# Substitutions in a nanobody against the phosphocarrier protein HPr

The target was the phosphocarrier protein HPr from Eubacteriales.

Target sequence: MSQIRIKLNETADVREFVKAAEKCDFDVDICYGSAMVDAKSILGIISLGLAKILTVQCHGENKDFVREISKFAVA

Starting nanobody, numbered sequentially along the chain: QVQLQESGGGLVQAGGSLRLSCAASGTTLSRKVVGWYRQAPGKERELVASILSDGSTLYADSVKGRFTISRDNAKNTVYLQMNSLKPEDTAVYYCAVASPSRGGGRDSKEYWGQGTQVTVSS

Predicted complex (target, then binder):
């Protein structure tokens, strides 16, 4: 399981992120504090908050996904 | 069990108005994030409006100024007021509610209604 920290500033970022996550054949979760949602759910991610530092938890490996979301990554 | 029921769809002329309703049972919609999606034939489903837990609203650029999402907590219902309708608004409209999990379990859920057809004729 890999973890990536990201920031999604607007709803367009969320849509792009979700499209990338939907290509994964494994579960992808997004966390903010103790809250967790399905990374494949636009409404779920919005419920965590825009412009927050979120943690992406991948339950598998997909190099294309990691590459696609790298534009949202933070240190 | 959570159920969402959309209503208020139908056929309307361009420039007209419709109000969609999403009534919930098995959960309360107050303080939850609720959204309206639409899906036109041959297109991907898109989020057009959402109302956040604090009551603030978000809209897709294509509907800003024409659509208004609101919530009536007493009726456990969320509405989508659609004004100045265009033929490109023709779609099946779905309401959905997000339920994030807490405490590290993977039990988050997103609940969906069955959809209501909106057809805008030119």
């Amino acid at each position: 399981m890999s973890q990536i920290r990201i920031k999604l500033n607007e709803t367009a970022d969320v849509r792009e992120f979700v499209k990338a996550a939907e290509k994964c054949d494994f579960d992808v979760d997004i966390c903010y504090g103790s809250a967790m949602v399905d990374a494949k759910s636009i409404l779920g991610i919005i419920s965590l908050g825009l412009a927050k530092i979120l943690t992406v938890q991948c339950h598998g490996e997909n190099k294309d996904f990691v590459r696609e979301i790298s534009k949202f990554a933070v240190a | 069990q959570v159920q969402l029921q959309e209503s208020g769809g139908g056929l309307v002329q361009a420039g007209g108005s419709l109000r969609l309703s999403c009534a919930a049972s098995g959960t309360t919609l107050s303080r939850k994030v609720v959204g309206w999606y639409r899906q036109a034939p041959g297109k991907e489903r898109e989020l057009v409006a959402s109302i956040l837990s604090d009551g603030s609203t978000l809209y897709a650029d294509s509907v800003k100024g024409r659509f208004t999402i609101s919530r009536d907590n007493a009726k456990n219902t969320v509405y989508l007021q659609m004004n100045s309708l265009k033929p490109e608004d023709t779609a099946v409209y779905y309401c959905a509610v997000a339920s994030p999990s807490r405490g590290g379990g993977r039990d988050s859920k997103e609940y969906w209604g069955q959809g209501t057809q909106v057809t805008v004729s030119s």

None of these binders was made or assayed, and every structure and binding effect described here is a computed prediction.

## Step 1: G35V and S101I

With G35V in CDR1 and S101I in CDR3, the modelled interface deteriorated. Binder G35 had only grazed target L43, while S101 had hydrogen-bonded to the backbone of target M36. The variant could not be placed reliably on HPr, so its contacts were unknown and neither substitution could be singled out.

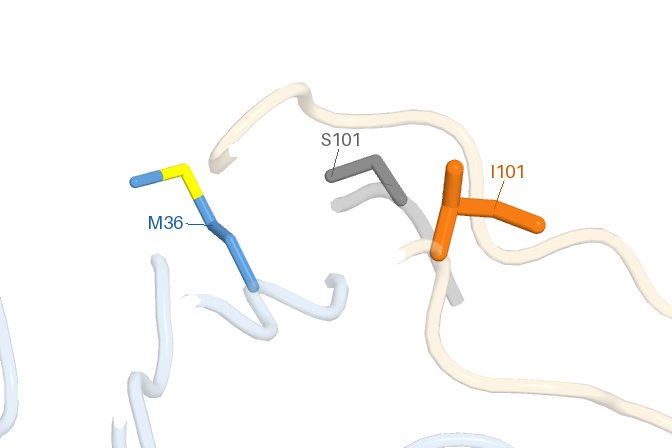
S101I beside target M36, with the old side chain in gray, the new one in orange and target residues in blue. Each close-up shows one of several predicted models, with close polar atoms joined by dashes; the text counts only contacts that most of the models share.

## Step 2: S50E

S50E, in CDR2, was predicted to be deleterious. The serine had lain at the fringe of target L43, and the variant had no dependable binding pose. A longer, charged side chain may have been hard to accommodate beside that leucine.

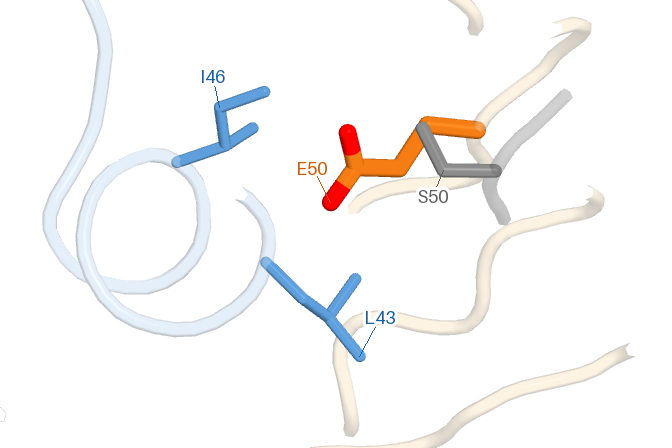
S50E with target L43 and I46.

## Step 3: S108M and E110M

Predicted affinity fell when S108M and E110M were combined in CDR3. Binder S108 had brushed target M36, V37 and D38, and E110 had hydrogen-bonded to target S41. Methionine is a poor replacement for such a polar partner, but with no trustworthy pose and both positions changed, the cause remained open.

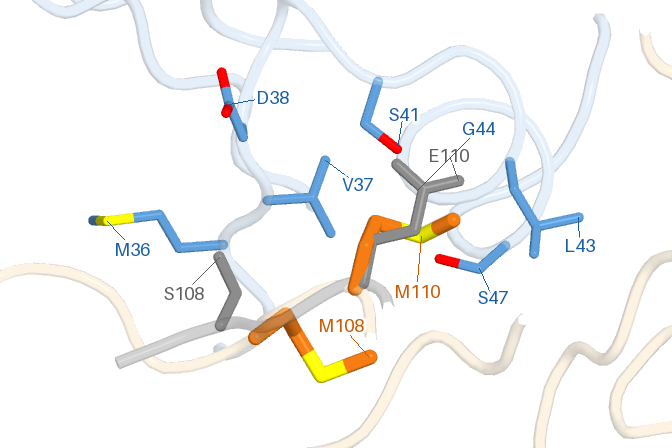
S108M and E110M with target M36, V37, D38 and S41.

## Step 4: G35I

G35I alone made the modelled interface deteriorate. As in step 1, a branched side chain replaced the glycine near target L43, and no convincing complex emerged. The glycine probably left room that the leucine or neighbouring binder residues needed.

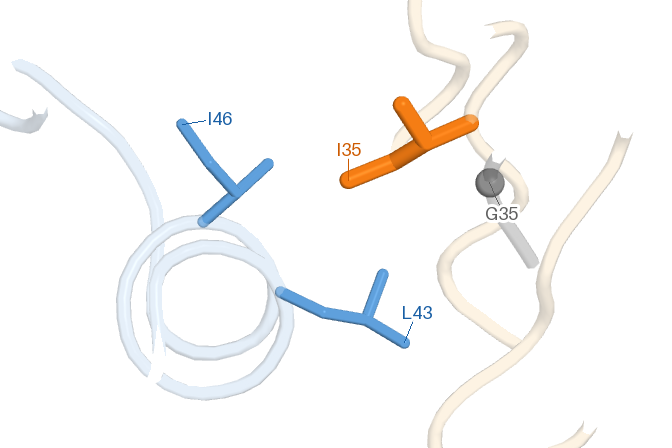
G35I with target L43 and I46.

## Step 5: V33T

V33T, in CDR1, was predicted to be beneficial and became the running best. Threonine rested against target L43 and S47 just as valine had, so the contacts did not explain the gain. A hydroxyl on a side chain of similar shape may simply have suited the polar S47 better.

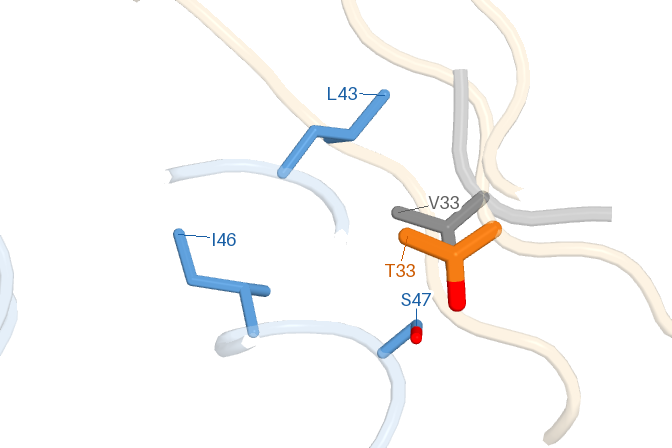
V33T with target L43, I46 and S47.

## Step 6: L52N

The CDR2 substitution L52N was predicted to be about neutral and was not kept. Leucine had packed against target I46, whereas asparagine only skimmed I46 and S47. The leucine's hydrophobic contact apparently contributed little.

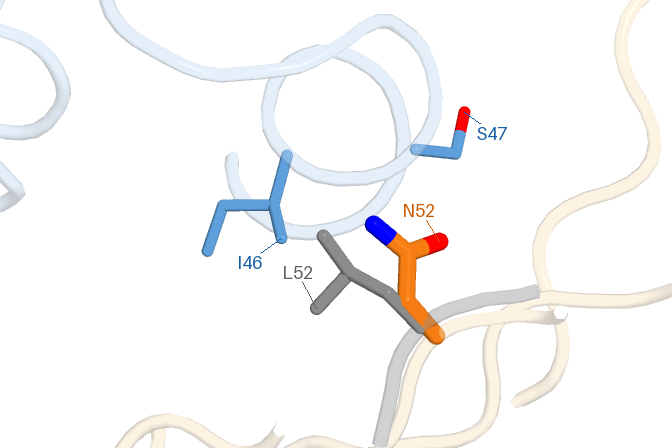
L52N with target I46 and S47.

## Step 7: A98K

Predicted affinity fell sharply with A98K in CDR3. Alanine had sat against target L43, and the lysine variant found no reliable pose. The likely difficulty was burying a positive charge against a hydrophobic surface.

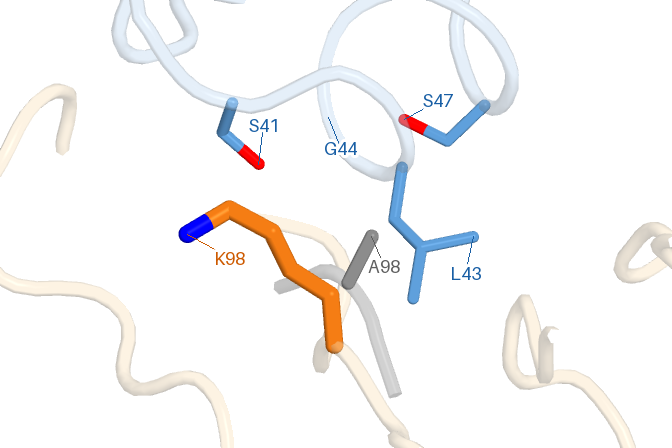
A98K with target S41, L43, G44 and S47.

## Step 8: S101W and R102Y

The modelled interface improved greatly with S101W and R102Y in CDR3, and this variant became the running best. Binder W101 kept the main-chain hydrogen bond to target M36 and spread its ring over D29, M36, V37 and D38. Y102 exchanged arginine's hydrogen bond to target S34 for packing against S34 and A35, and binder P100 also reached A35.

Broad aromatic side chains seemed to cover this strand and its adjoining loop well, although the credit belonged to the pair.

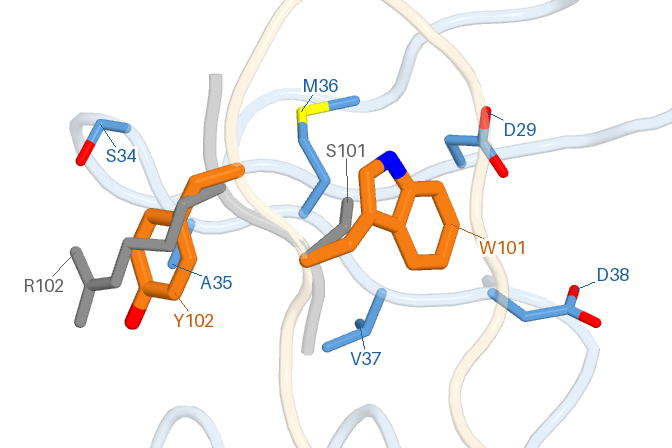
S101W and R102Y with target D29 and S34 to D38.

## Step 9: W101I and Y102A

Together, W101I and Y102A were predicted to be strongly deleterious. Binder I101 retained the main-chain bond to target M36 but none of tryptophan's packing, and A102 hardly reached target S34 and A35. Among other losses, binder R106 gave up its salt bridge to target D38, and Y37 its hydrogen bond to the target L43 backbone. The bond to M36 seemed unable to compensate for the missing rings.

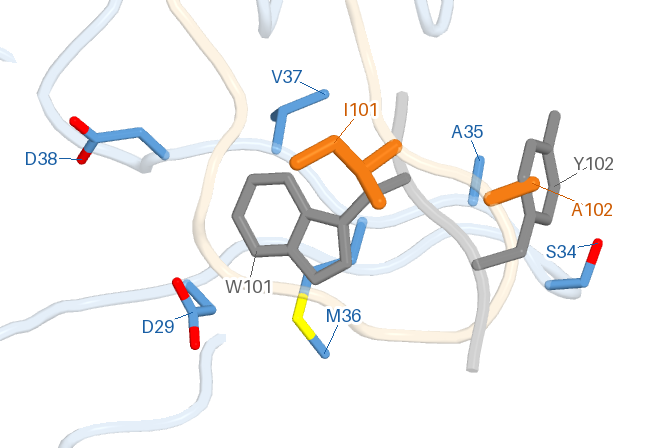
W101I and Y102A with target D29 and S34 to D38.

## Step 10: G35H and Y102E

Pairing G35H with Y102E made predicted affinity fall steeply. Binder H35 hydrogen-bonded to the backbone of target L43 and pressed against L43 and I46, but binder T33, Y37 and L47 each lost an interaction with L43. E102 touched and hydrogen-bonded to target S34 while letting go of A35.

Histidine appeared to gain its contacts at its neighbours' expense, though its effect could not be separated from the glutamate's.

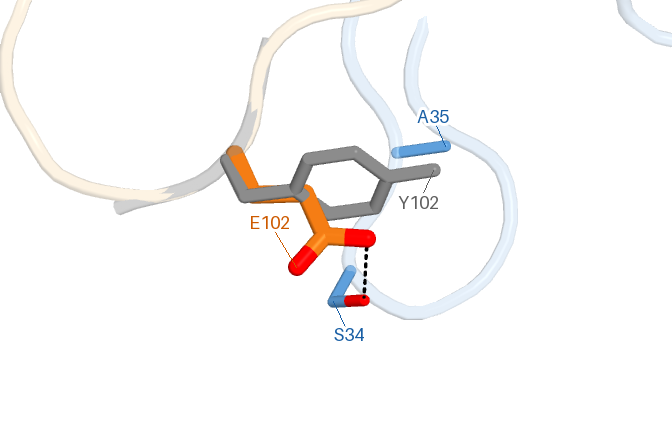
Y102E with target S34 and A35.

## Step 11: Y102I

The modelled interface deteriorated with Y102I. Isoleucine still met target S34 and A35, while binder P100 lost A35 and S108 gained target D38. Since this change stood alone, it suggested that tyrosine offered something beyond hydrophobic contact, perhaps the flat shape of its ring.

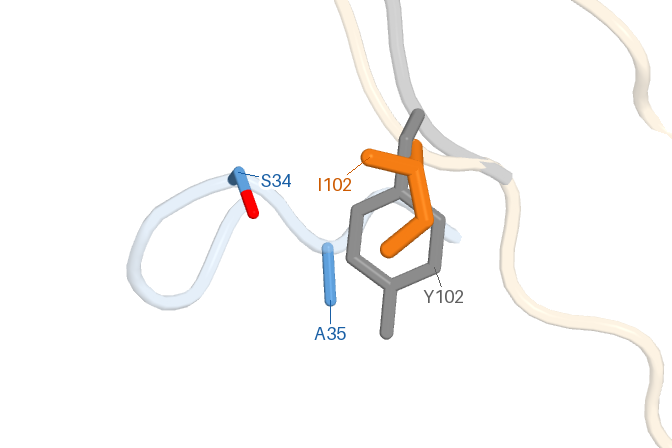
Y102I with target S34 and A35.

## Step 12: P100F

P100F, in CDR3, was predicted to be deleterious. Proline had fitted against target A35 and V37, but the larger phenylalanine made only glancing contact with M36 and V37. Proline restricts the backbone and may also have helped to position binder W101 and Y102.

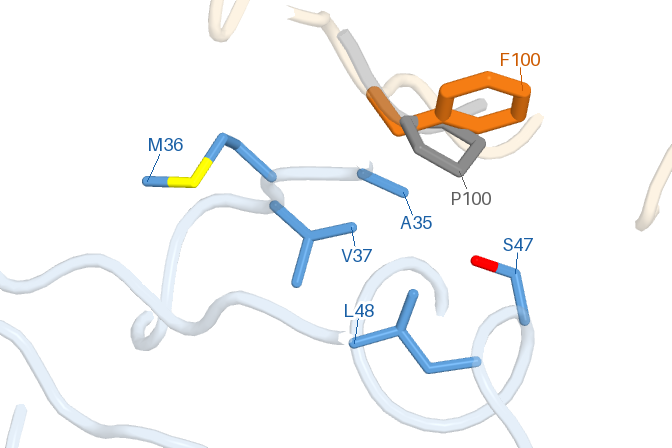
P100F with target A35, M36 and V37.

## Step 13: P100Y and R106N

Predicted affinity fell a long way with P100Y and R106N in CDR3. Binder Y100 touched target A35 but not V37. R106 had formed salt bridges with target D27, D29 and D38, whereas the short, neutral asparagine made no lasting contact, and binder W101 also slipped off D29. Losing the positive charge at this acidic patch plausibly added to the cost of replacing proline.

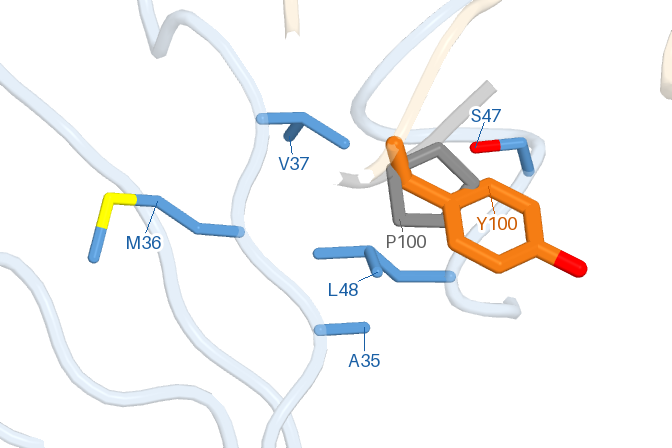
P100Y with target A35, M36 and V37.

## Step 14: L52Y and A98Y

With L52Y and A98Y, the modelled interface improved, giving a new running best. Binder Y52 traded leucine's packing against target I46 for a hydrogen bond to its backbone, and lay along S47 and G49. Y98 extended alanine's contact with target L43 to V37 and G44, and hydrogen-bonded to the D38 backbone.

The surroundings shifted too. Binder T33 and L47 left target L43, T33 bonding to the target S47 backbone and L47 moving onto I46. Binder A96 gained contact with L43, while Y37 lost its hydrogen bond there. Each tyrosine combined packing with a polar anchor, but their shares of the gain were not resolved.

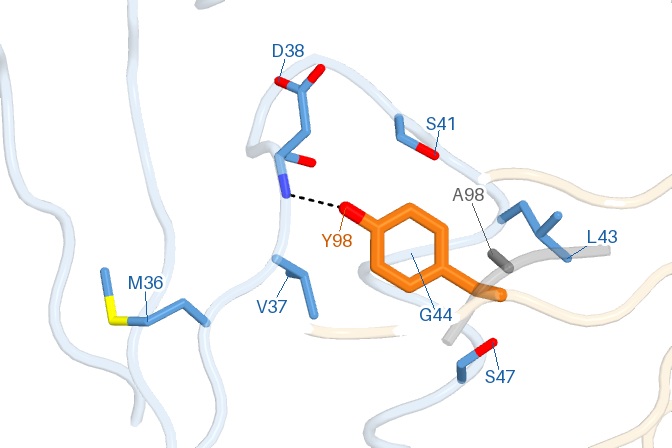
A98Y with target V37, D38, L43 and G44.

## Step 15: Y102E and Y111Q

Y102E with Y111Q, both in CDR3, was predicted to be deleterious. Glutamate again hydrogen-bonded to target S34 and gave up A35. Binder position 111 had no persistent target contact before or after, which pointed to the loss of Y102, though an indirect effect on the loop could not be excluded.

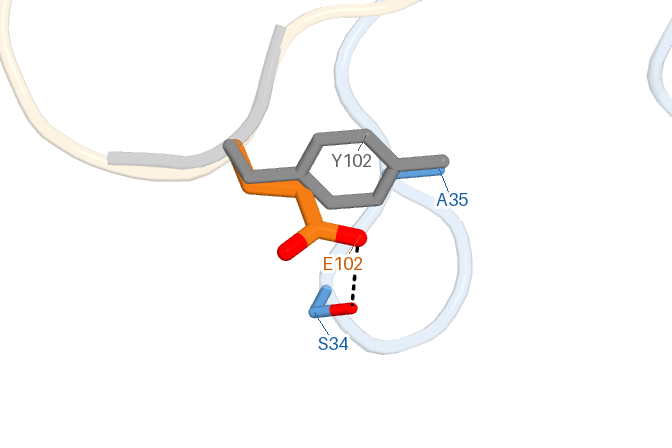
Y102E with target S34 and A35.

## Step 16: Y98F

Y98F caused a large fall in predicted affinity. Phenylalanine preserved the packing against target V37, L43 and G44 and even added S47, but could not hydrogen-bond to the D38 backbone. Because only a hydroxyl had been removed, that bond was very likely central to the tyrosine's value.

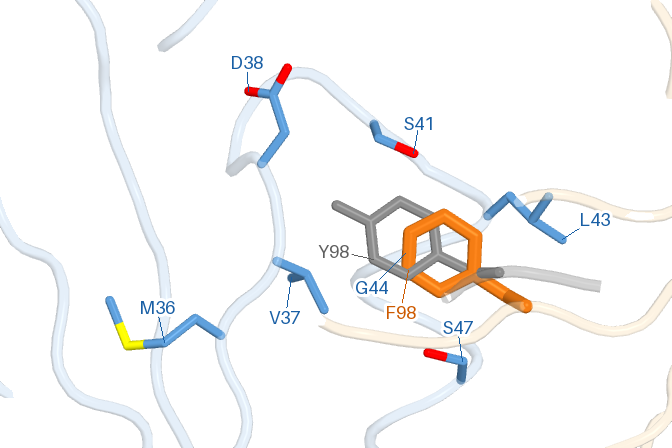
Y98F with target V37, D38, L43, G44 and S47.

## Step 17: A96M

The modelled interface deteriorated markedly with A96M, at the base of CDR3. Methionine touched target L43 as alanine had, while binder E110 lost its hydrogen bond to target S41. The added bulk reached no new target residue and may have crowded the loop.

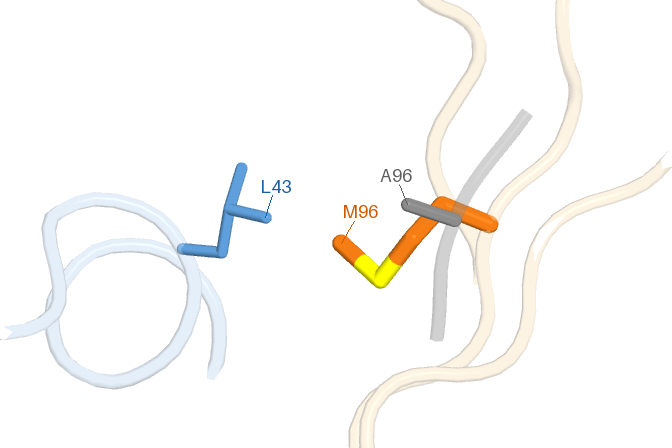
A96M with target L43.

## Step 18: S50K

S50K was predicted to be highly deleterious. Serine had lightly touched target I46 in the running best, and the lysine variant could not be positioned with any certainty. Taken with S50E, this suggested that long side chains of either charge fitted poorly beside the target's hydrophobic helix.

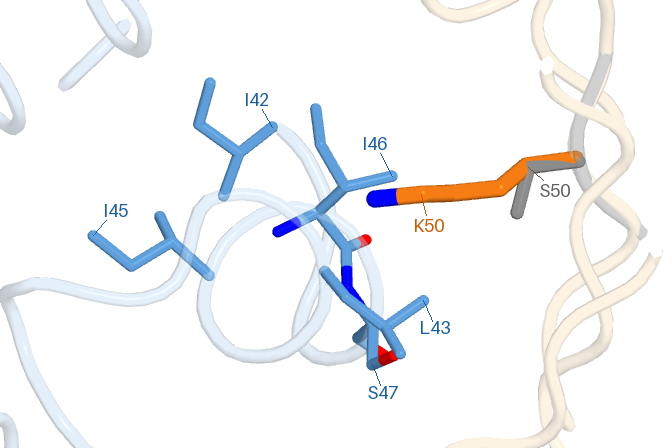
S50K laid onto the earlier design's pose, with target L43, I46 and S47.

## What the predictions favor against HPr

The best design came from step 14 and carried V33T, L52Y, A98Y, S101W and R102Y. Its predicted affinity was far above that of the start, and its interface was modelled with confidence.

Final sequence: QVQLQESGGGLVQAGGSLRLSCAASGTTLSRKTVGWYRQAPGKERELVASIYSDGSTLYADSVKGRFTISRDNAKNTVYLQMNSLKPEDTAVYYCAVYSPWYGGGRDSKEYWGQGTQVTVSS

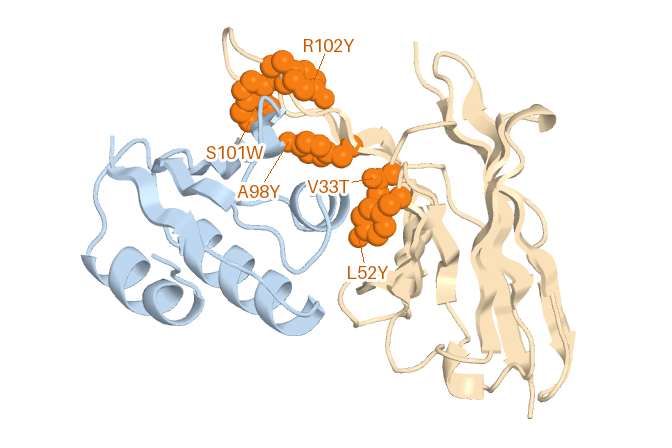
The final complex, with the target in pale blue, the binder in pale orange and side chains that differ from the start as orange spheres.

At the target helix bearing L43, I46 and S47, the predictions favored hydrophobic cover with well-placed hydroxyls. Binder Y37, A96, Y98 and W112 surrounded target L43, and binder L47 and L58 covered I46. T33 and Y52 bonded to the helix backbone, and E110 to target S41. Position 98 called for tyrosine, whose hydroxyl reached the target D38 backbone.

Along target S34 to D38, they favored aromatic side chains at binder positions 101 and 102, preceded by proline at 100 and anchored by the main-chain bond to target M36. Beside these, binder R106 supplied a long, positive side chain for target D27, D29 and D38.

The predictions argued against enlarging binder G35 or A96, placing long charged residues at 50 or lysine at 98, and giving up P100, the aromatic pair or the Y98 hydroxyl. Extra bulk was favored where it added contact with HPr, most convincingly where a hydrogen bond to the target backbone held it in place.